The target is a GIY-YIG domain-containing protein from a viral metagenome.

Target sequence: MWNVYLLEDLDHKRTYVGATLDIHRRLLQHNGIQAGGARATSGREWSRVCHVTGFPHQKSALQFEWKWKNLSKKEVGKTALGRRIQALIVLLNLEQSTSKATDYKEYVDNLQVVWEDSRNVVDV

Starting nanobody, numbered sequentially along the chain: QVQLQESGGGLVQAGGSLRLSCAVSGITVSILNMYWYRQAPGKQRELVAIIIAGGLPFYADSAKGRFTISRDNTKNTVYLQMDNLKPEDTAVYYCNAQRGYDNYWGQGTQVTVSS

Backbone model:
Amino acid sequence: MWNVYLLEDLDHKRTYVGATLDIHRRLLQHNGIQAGGARATSGREWSRVCHVTGFPHQKSALQFEWKWKNLSKKEVGKTALGRRIQALIVLLNLEQSTSKATDYKEYVDNLQVVWEDSRNVVDV
Amino acid sequence: QVQLQESGGGLVQAGGSLRLSCAVSGITVSILNMYWYRQAPGKQRELVAIIIAGGLPFYADSAKGRFTISRDNTKNTVYLQMDNLKPEDTAVYYCNAQRGYDNYWGQGTQVTVSS
């Protein structure tokens, strides 16, 4: 099952959006515990803020990931995390991720945002 | 066994205020991620506000500055305070609770804002 996920570094300065079949292994890779991380995440410690699931196939997950990154660039806000979450809310309120994407209402499973316990604090 | 019951909807003039309540039974609200959605006639359902289990709130652009989501753990209830209401806020409002992959929905409460 494909997931689109959001990371934040420990300093609360940087965020990262990606897609994967295995969110647990992917986080280990980003944190340098296993090989195969990303240049953009190298040299920092990351926690997962949330992940989105319910995609019918890889293509729909990648379209969602791309749109999330694109919308994030347009957000104005105080923090990198705030801009990513605002973009996510905009994205979830669209009918489809991109003009060629399957409408969300046609998904067999509904899109679902799963918030992670490592980001379960008000003041961090 | 988990139940969500919305209340507080009604008819209000533009510029007015309403407070919606979502009373939760069968599970402690403090461990839930809580959402408010709305659906106007002929429109797709829209996410309005989120309060995650840690208490951090997030809002759709249409709600920012006018709506406030909050949680009262002693009453096991989530609220949506809606101020400066506009006719375009007219909708059925639904609360939604999530823990992990489990989802629970209320039946909705009608909010009607007259011009």

Every structure and binding effect here is a prediction from computer-built complexes, not a measurement.

## Trial 1: two glycines

Binder G54 in CDR2 grazes target V121, and G100 in CDR3 grazes target Q112 and V114. What happens with G54F/G100I?

The pair is predicted to be severely damaging, and the starting design remains the running best. The model finds no dependable way to dock the variant. Bulky side chains may crowd the interface or restrict the loops, though either swap could be responsible.

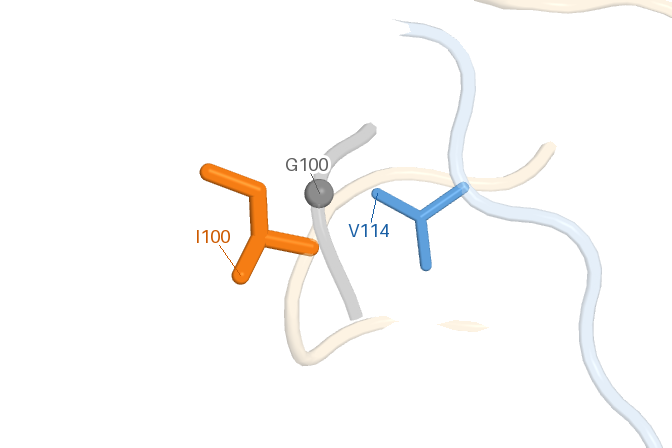
G100I near target V114, with the variant laid onto the earlier pose; the old side chain is gray, the new one orange and the target blue. These views use one predicted model apiece and draw its polar contacts as dashes; only those that persist from model to model count as bonds in the text.

## Trial 2: CDR2 and CDR3

Binder G55 has no lasting target contact, the backbone of Y59 hydrogen-bonds to target Q86, and G100 lies lightly against target Q112 and V114. How does G55S/Y59K/G100V fare?

The variant is much less likely to bind, by the model, and is dropped. Its placement is too uncertain to read contacts from. Valine, like isoleucine, branches close to the backbone and may fit position 100 poorly, but neither is tested alone.

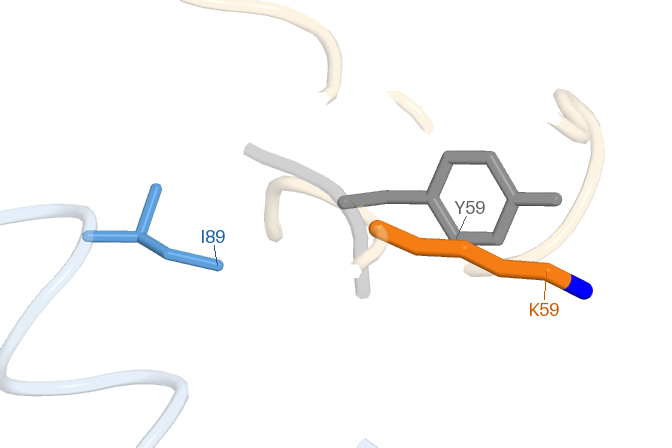
Y59K beside target I89.

## Trial 3: an acid in, an acid out

Binder G54 skims target V121, while D102 in CDR3 makes no regular contact. What does G54E/D102Y do?

The modelled interaction gets weaker, so neither swap is kept. The nanobody docks differently, with E54 hydrogen-bonding to target T79 and the backbone of target K78 and G82, and Y102 still unengaged. The new bonds apparently do not make up for leaving the original pose.

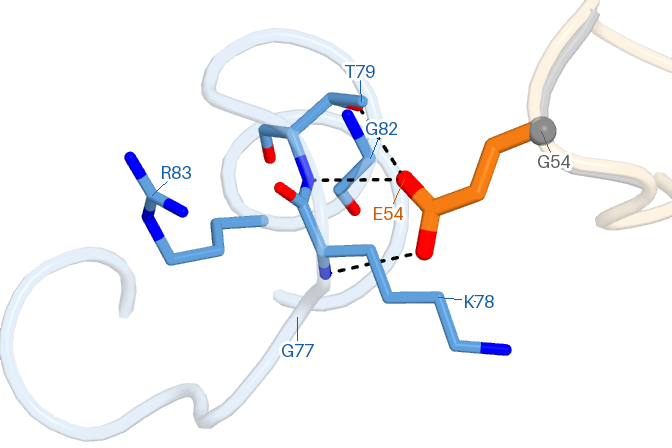
G54E among target G77, K78, T79, G82 and R83, with the old binder laid onto the new pose.

## Trial 4: a proline

Binder P57 in CDR2 has no consistent partner on the target. Does P57A matter?

It is predicted to destabilize the complex, and proline stays. Alanine finds no partner either, so the contacts do not explain the loss.

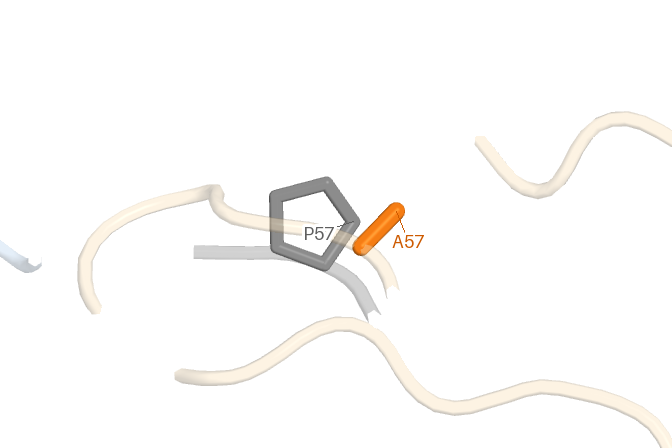
P57A, with no target residue close enough to draw.

## Trial 5: arginine at 54

Binder G54 offers only its faint contact with target V121. What comes of G54R alone?

The swap is predicted to be damaging and is discarded. R54 forms a salt bridge with target E8 and a hydrogen bond to target H12, while binder F58 gains contact with target G82. Reaching these partners may draw CDR2 away from a better fit.

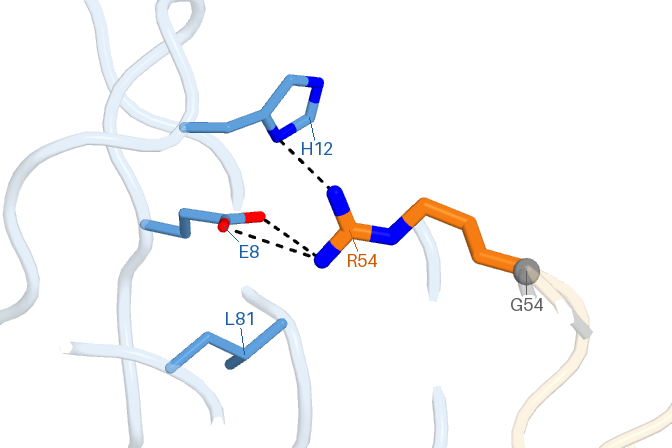
G54R with target E8, H12 and L81, with the old binder laid onto the new pose.

## Trial 6: a smaller side chain in CDR1

Binder N33 rests against W115, on a target strand. What is the effect of N33S?

The modelled interaction gets stronger, making this the running best. Serine only brushes target W115, but Q44 in the binder framework gains a hydrogen bond to the backbone of target L94. The nanobody may settle a little differently, since the local contact does not explain the gain.

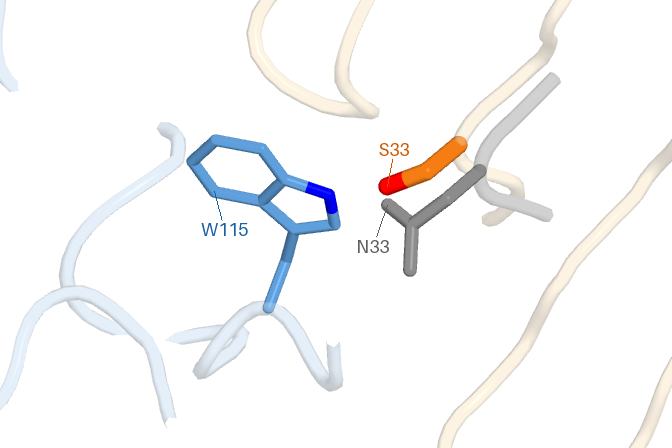
N33S beside target W115.

## Trial 7: all three CDRs

Binder S33 brushes target W115, I52 in CDR2 leans on target W115 and N120, and G100 grazes target Q112 and V114. Where does S33D/I52L/G100K lead?

It is predicted to stabilize the complex greatly, and all three swaps enter the running best. D33 sits against target W115 and hydrogen-bonds to target S118, L52 nestles among target W115, S118 and V121, and K100 remains marginal. A short hydrogen-bond acceptor beside a well-fitted hydrophobic group probably suits this patch, although no swap can be credited separately.

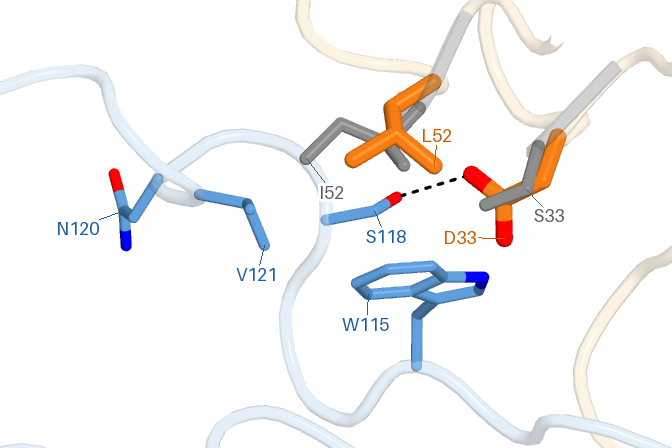
I52L and S33D with target W115, S118, N120 and V121.

## Trial 8: trading polarity

Binder L52 covers target W115, S118 and V121. Q98 in CDR3 lies against target Q112 and hydrogen-bonds to the backbone of target V113. How does the complex respond to L52N/Q98I?

Predicted binding gets much weaker, and the running best stands. No credible docking emerges. Asparagine puts a polar group on a largely hydrophobic patch, and isoleucine's side chain cannot hydrogen-bond, so both are plausible causes.

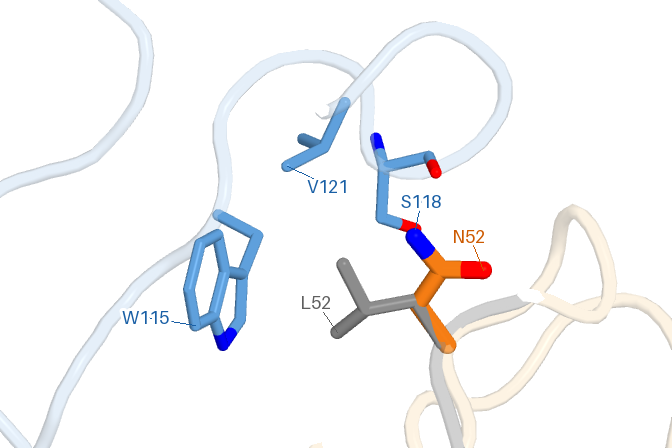
L52N near target W115, S118 and V121, with the variant laid onto the earlier pose.

## Trial 9: charge and size

Binder L52 meets target W115, S118 and V121, F58 in CDR2 lies on I85 and I89 of a target helix, and K100 skims target Q112 and V114. What about L52D/F58V/K100R?

These swaps are predicted to be strongly damaging and are left behind. The model cannot place the nanobody reliably. Burying a charge at 52 would be costly, and valine may be too short to reach the helix, but the effects cannot be separated.

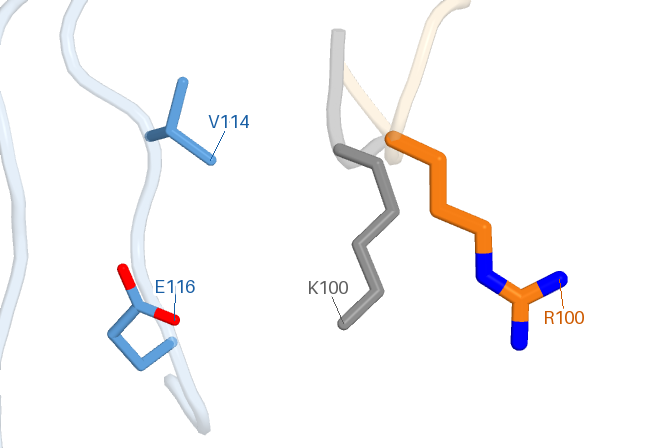
K100R near target V114 and E116, with the variant laid onto the earlier pose.

## Trial 10: the proline again

Binder P57 still makes no lasting contact. What does P57A do in the current design?

It is predicted to be tolerated, with no clear gain, so proline is retained. A57 also stays clear of the target. Set beside trial 4, this suggests that a swap's cost can depend on the rest of the binder.

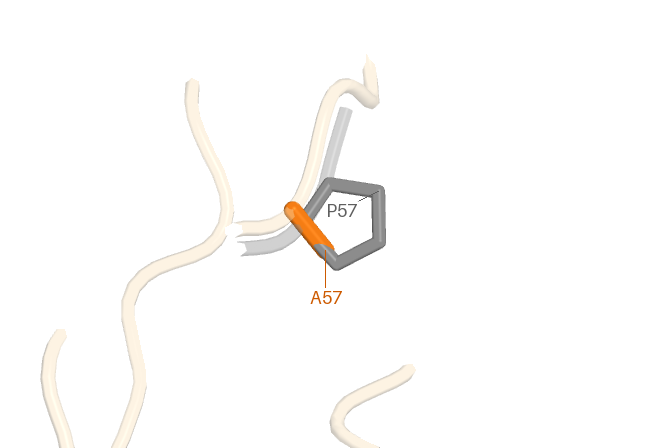
P57A in the current design, with no target residue near enough to draw.

## Trial 11: two reductions in size

Binder F58 rests on target I85 and I89, and K100 only just reaches target Q112 and V114. How does F58L/K100G compare?

The pair is predicted to be advantageous and becomes the running best. L58 keeps both target isoleucines and adds target W115, while G100 stays peripheral. Binder L56 gains target V124, though binder I50 loses target I89. Leucine may fit better between helix and strand, but removing the lysine could also contribute.

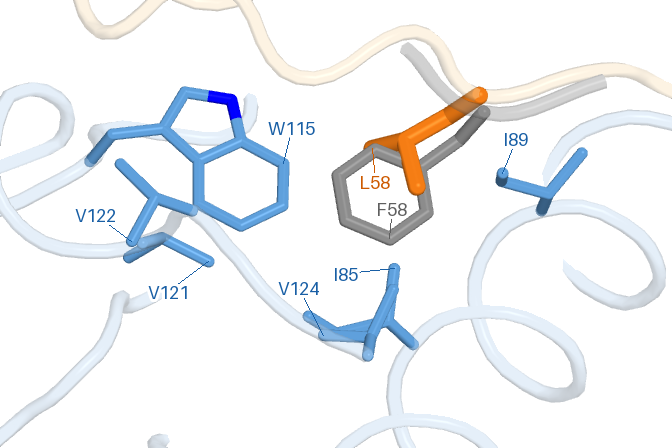
F58L with target I85, I89, W115, V121, V122 and V124.

## Trial 12: glutamate at 54

Binder G54 now shares a backbone-to-backbone hydrogen bond with target S118. What does G54E do by itself?

The modelled interaction is essentially unchanged, and glycine stays. Binder E54 and D33 both form salt bridges with target R119, but D33 loses its bond to target S118, and L52 loses target S118 and V121. The gains and losses seem to cancel.

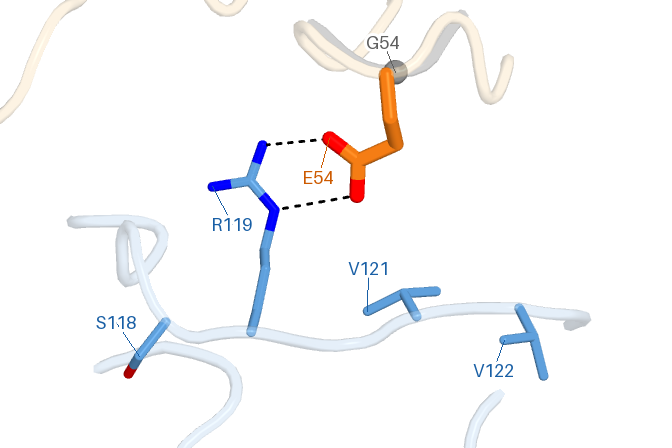
G54E with target S118, R119, V121 and V122.

## Trial 13: polar for polar

Binder D33 contacts target W115 and S118, and Q98 bonds to the backbone of target V113. Y101 in CDR3 lies against target H51 and V114, hydrogen-bonding to H51 and, through its backbone, to target Q112. What follows from D33Q/Q98N/Y101T?

By the model, binding becomes far less likely, and the variant is set aside. It has no trustworthy pose. All three positions stay polar but change length, which may put their partners out of register.

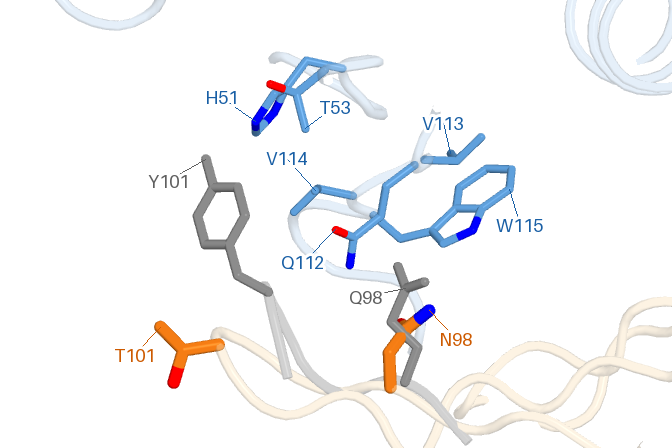
Y101T and Q98N near target H51, T53, Q112, V113, V114 and W115, with the variant laid onto the earlier pose.

## Trial 14: an isomer and an amide

Binder L52 touches target W115, S118 and V121, while Y101 engages target H51, Q112 and V114. What is the result of L52I/Y101Q?

The swaps are predicted to destabilize the complex severely and are not kept. I52 retains only target W115, and Q101 merely grazes target Q112. Binder D33 loses target S118, L47 loses target I89, and L56 loses target V124, while binder D61 nears the like-charged target E75. New hydrogen bonds from binder Q44 and G100 apparently cannot offset all this.

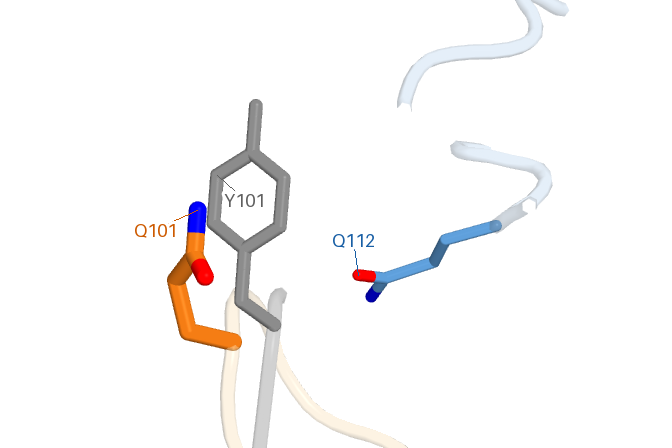
Y101Q beside target Q112, with the old binder laid onto the new pose.

## Trial 15: three rings

Binder D33 and L52 both meet target W115 and S118, with L52 also reaching target V121. N103 in CDR3 skims target Q112. How does D33Y/L52F/N103H turn out?

The modelled interaction gets much weaker, leaving the running best in place. Y33 and F52 keep target W115 but lose target S118. Y33 bonds to the backbone of target D117, and H103 to target Q112 and V113. However, binder L56, L58 and Y59 lose target V124, W115 and Q86, respectively, suggesting that the added bulk displaces CDR2.

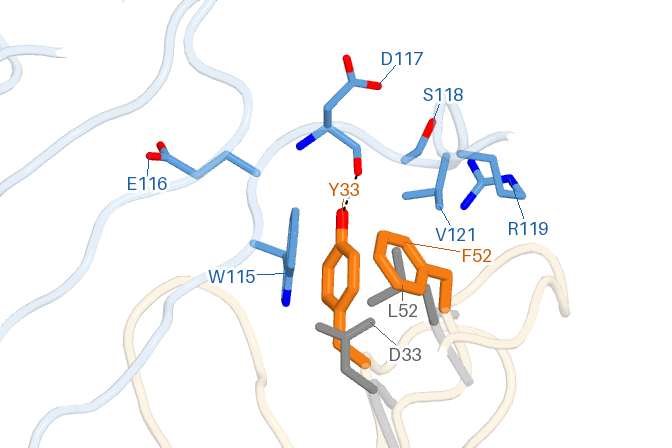
L52F and D33Y with target W115, E116, D117, S118, R119 and V121.

## Trial 16: an amide and a lysine

Binder D33 rests on target W115 and bonds to target S118. L56 in CDR2 lies along V121, V122 and V124 in the target's terminal loop. What does D33N/L56K bring?

It is predicted to be damaging and is not adopted. N33 only brushes target W115, K56 has no stable contact, and binder L52 loses target S118, although binder Q44 gains a bond to the backbone of target N93. A charged lysine probably suits the valines poorly, and the lost aspartate may add to the cost.

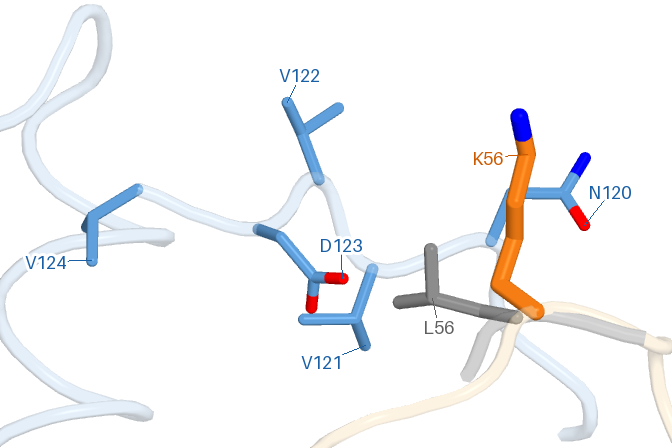
L56K near target N120, V121, V122, D123 and V124.

## Trial 17: two leucines

Binder L52 contacts target W115, S118 and V121, and L56 covers target V121, V122 and V124. What happens with L52I/L56K?

The variant is less likely to bind, by the model, and is dropped. K56 again disengages, while binder Q98 and G100 gain hydrogen bonds to target Q112. As in trial 14, I52 keeps only target W115, and binder D33 loses target S118. That repetition suggests that side-chain branching at 52 matters.

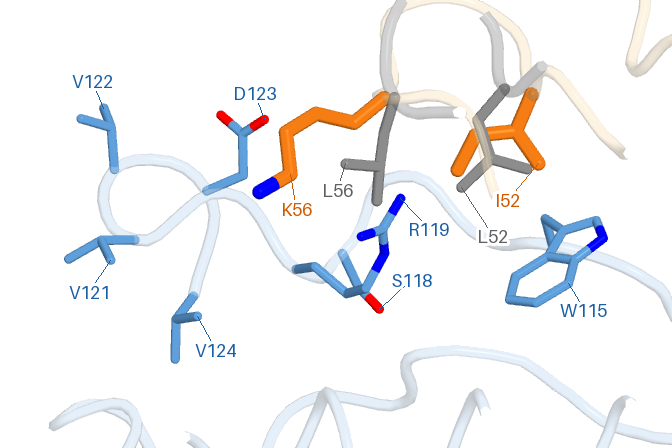
L52I and L56K with target W115, S118, R119, V121, V122, D123 and V124.

## What the target wants

The overall best comes from trial 11 and differs from the start by N33D/I52L/F58L. It has a confidently modelled interface and is predicted to bind much more strongly than the starting nanobody.

Final sequence: QVQLQESGGGLVQAGGSLRLSCAVSGITVSILDMYWYRQAPGKQRELVAIILAGGLPLYADSAKGRFTISRDNTKNTVYLQMDNLKPEDTAVYYCNAQRGYDNYWGQGTQVTVSS

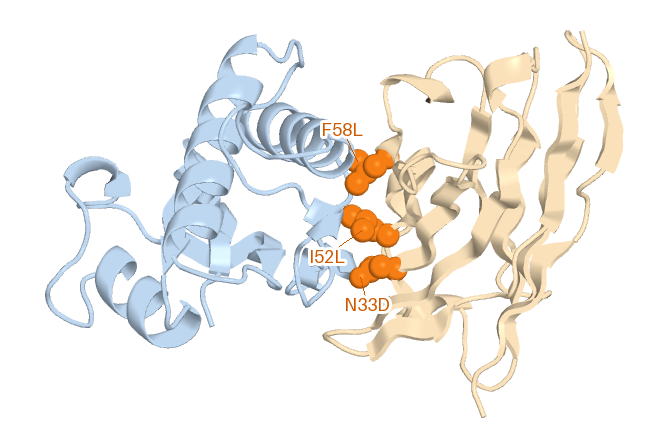
The final complex, with the target pale blue, the binder pale orange and side chains that differ from the start as orange spheres.

The predictions favor a close, mostly aliphatic fit around target W115. Binder L52 spans target W115, S118 and V121, L58 links W115 to target I85 and I89, and L56 covers the target's terminal valines. Beside them, a short acceptor, D33, bonds to target S118, and binder Y35 bonds to W115.

Along the target strands, the model favors keeping binder Q98 for its bond to the V113 backbone and Y101 for its contacts with H51, Q112 and V114. On the helical side, binder Y59 and K64 bond to target Q86, L47 meets target I89 and N93, and Q44 reaches target L94 and E95. Glycine suffices at binder positions 54 and 100.

The predictions argue against polar, aromatic or β-branched residues at binder 52, lysine at 56, arginine at 54, longer side chains at 33, β-branched ones at 100, and shortening 98 or 101, though most of this evidence comes from combined swaps. They do not reward new salt bridges or hydrogen bonds that come at the expense of the fit around target W115 and S118.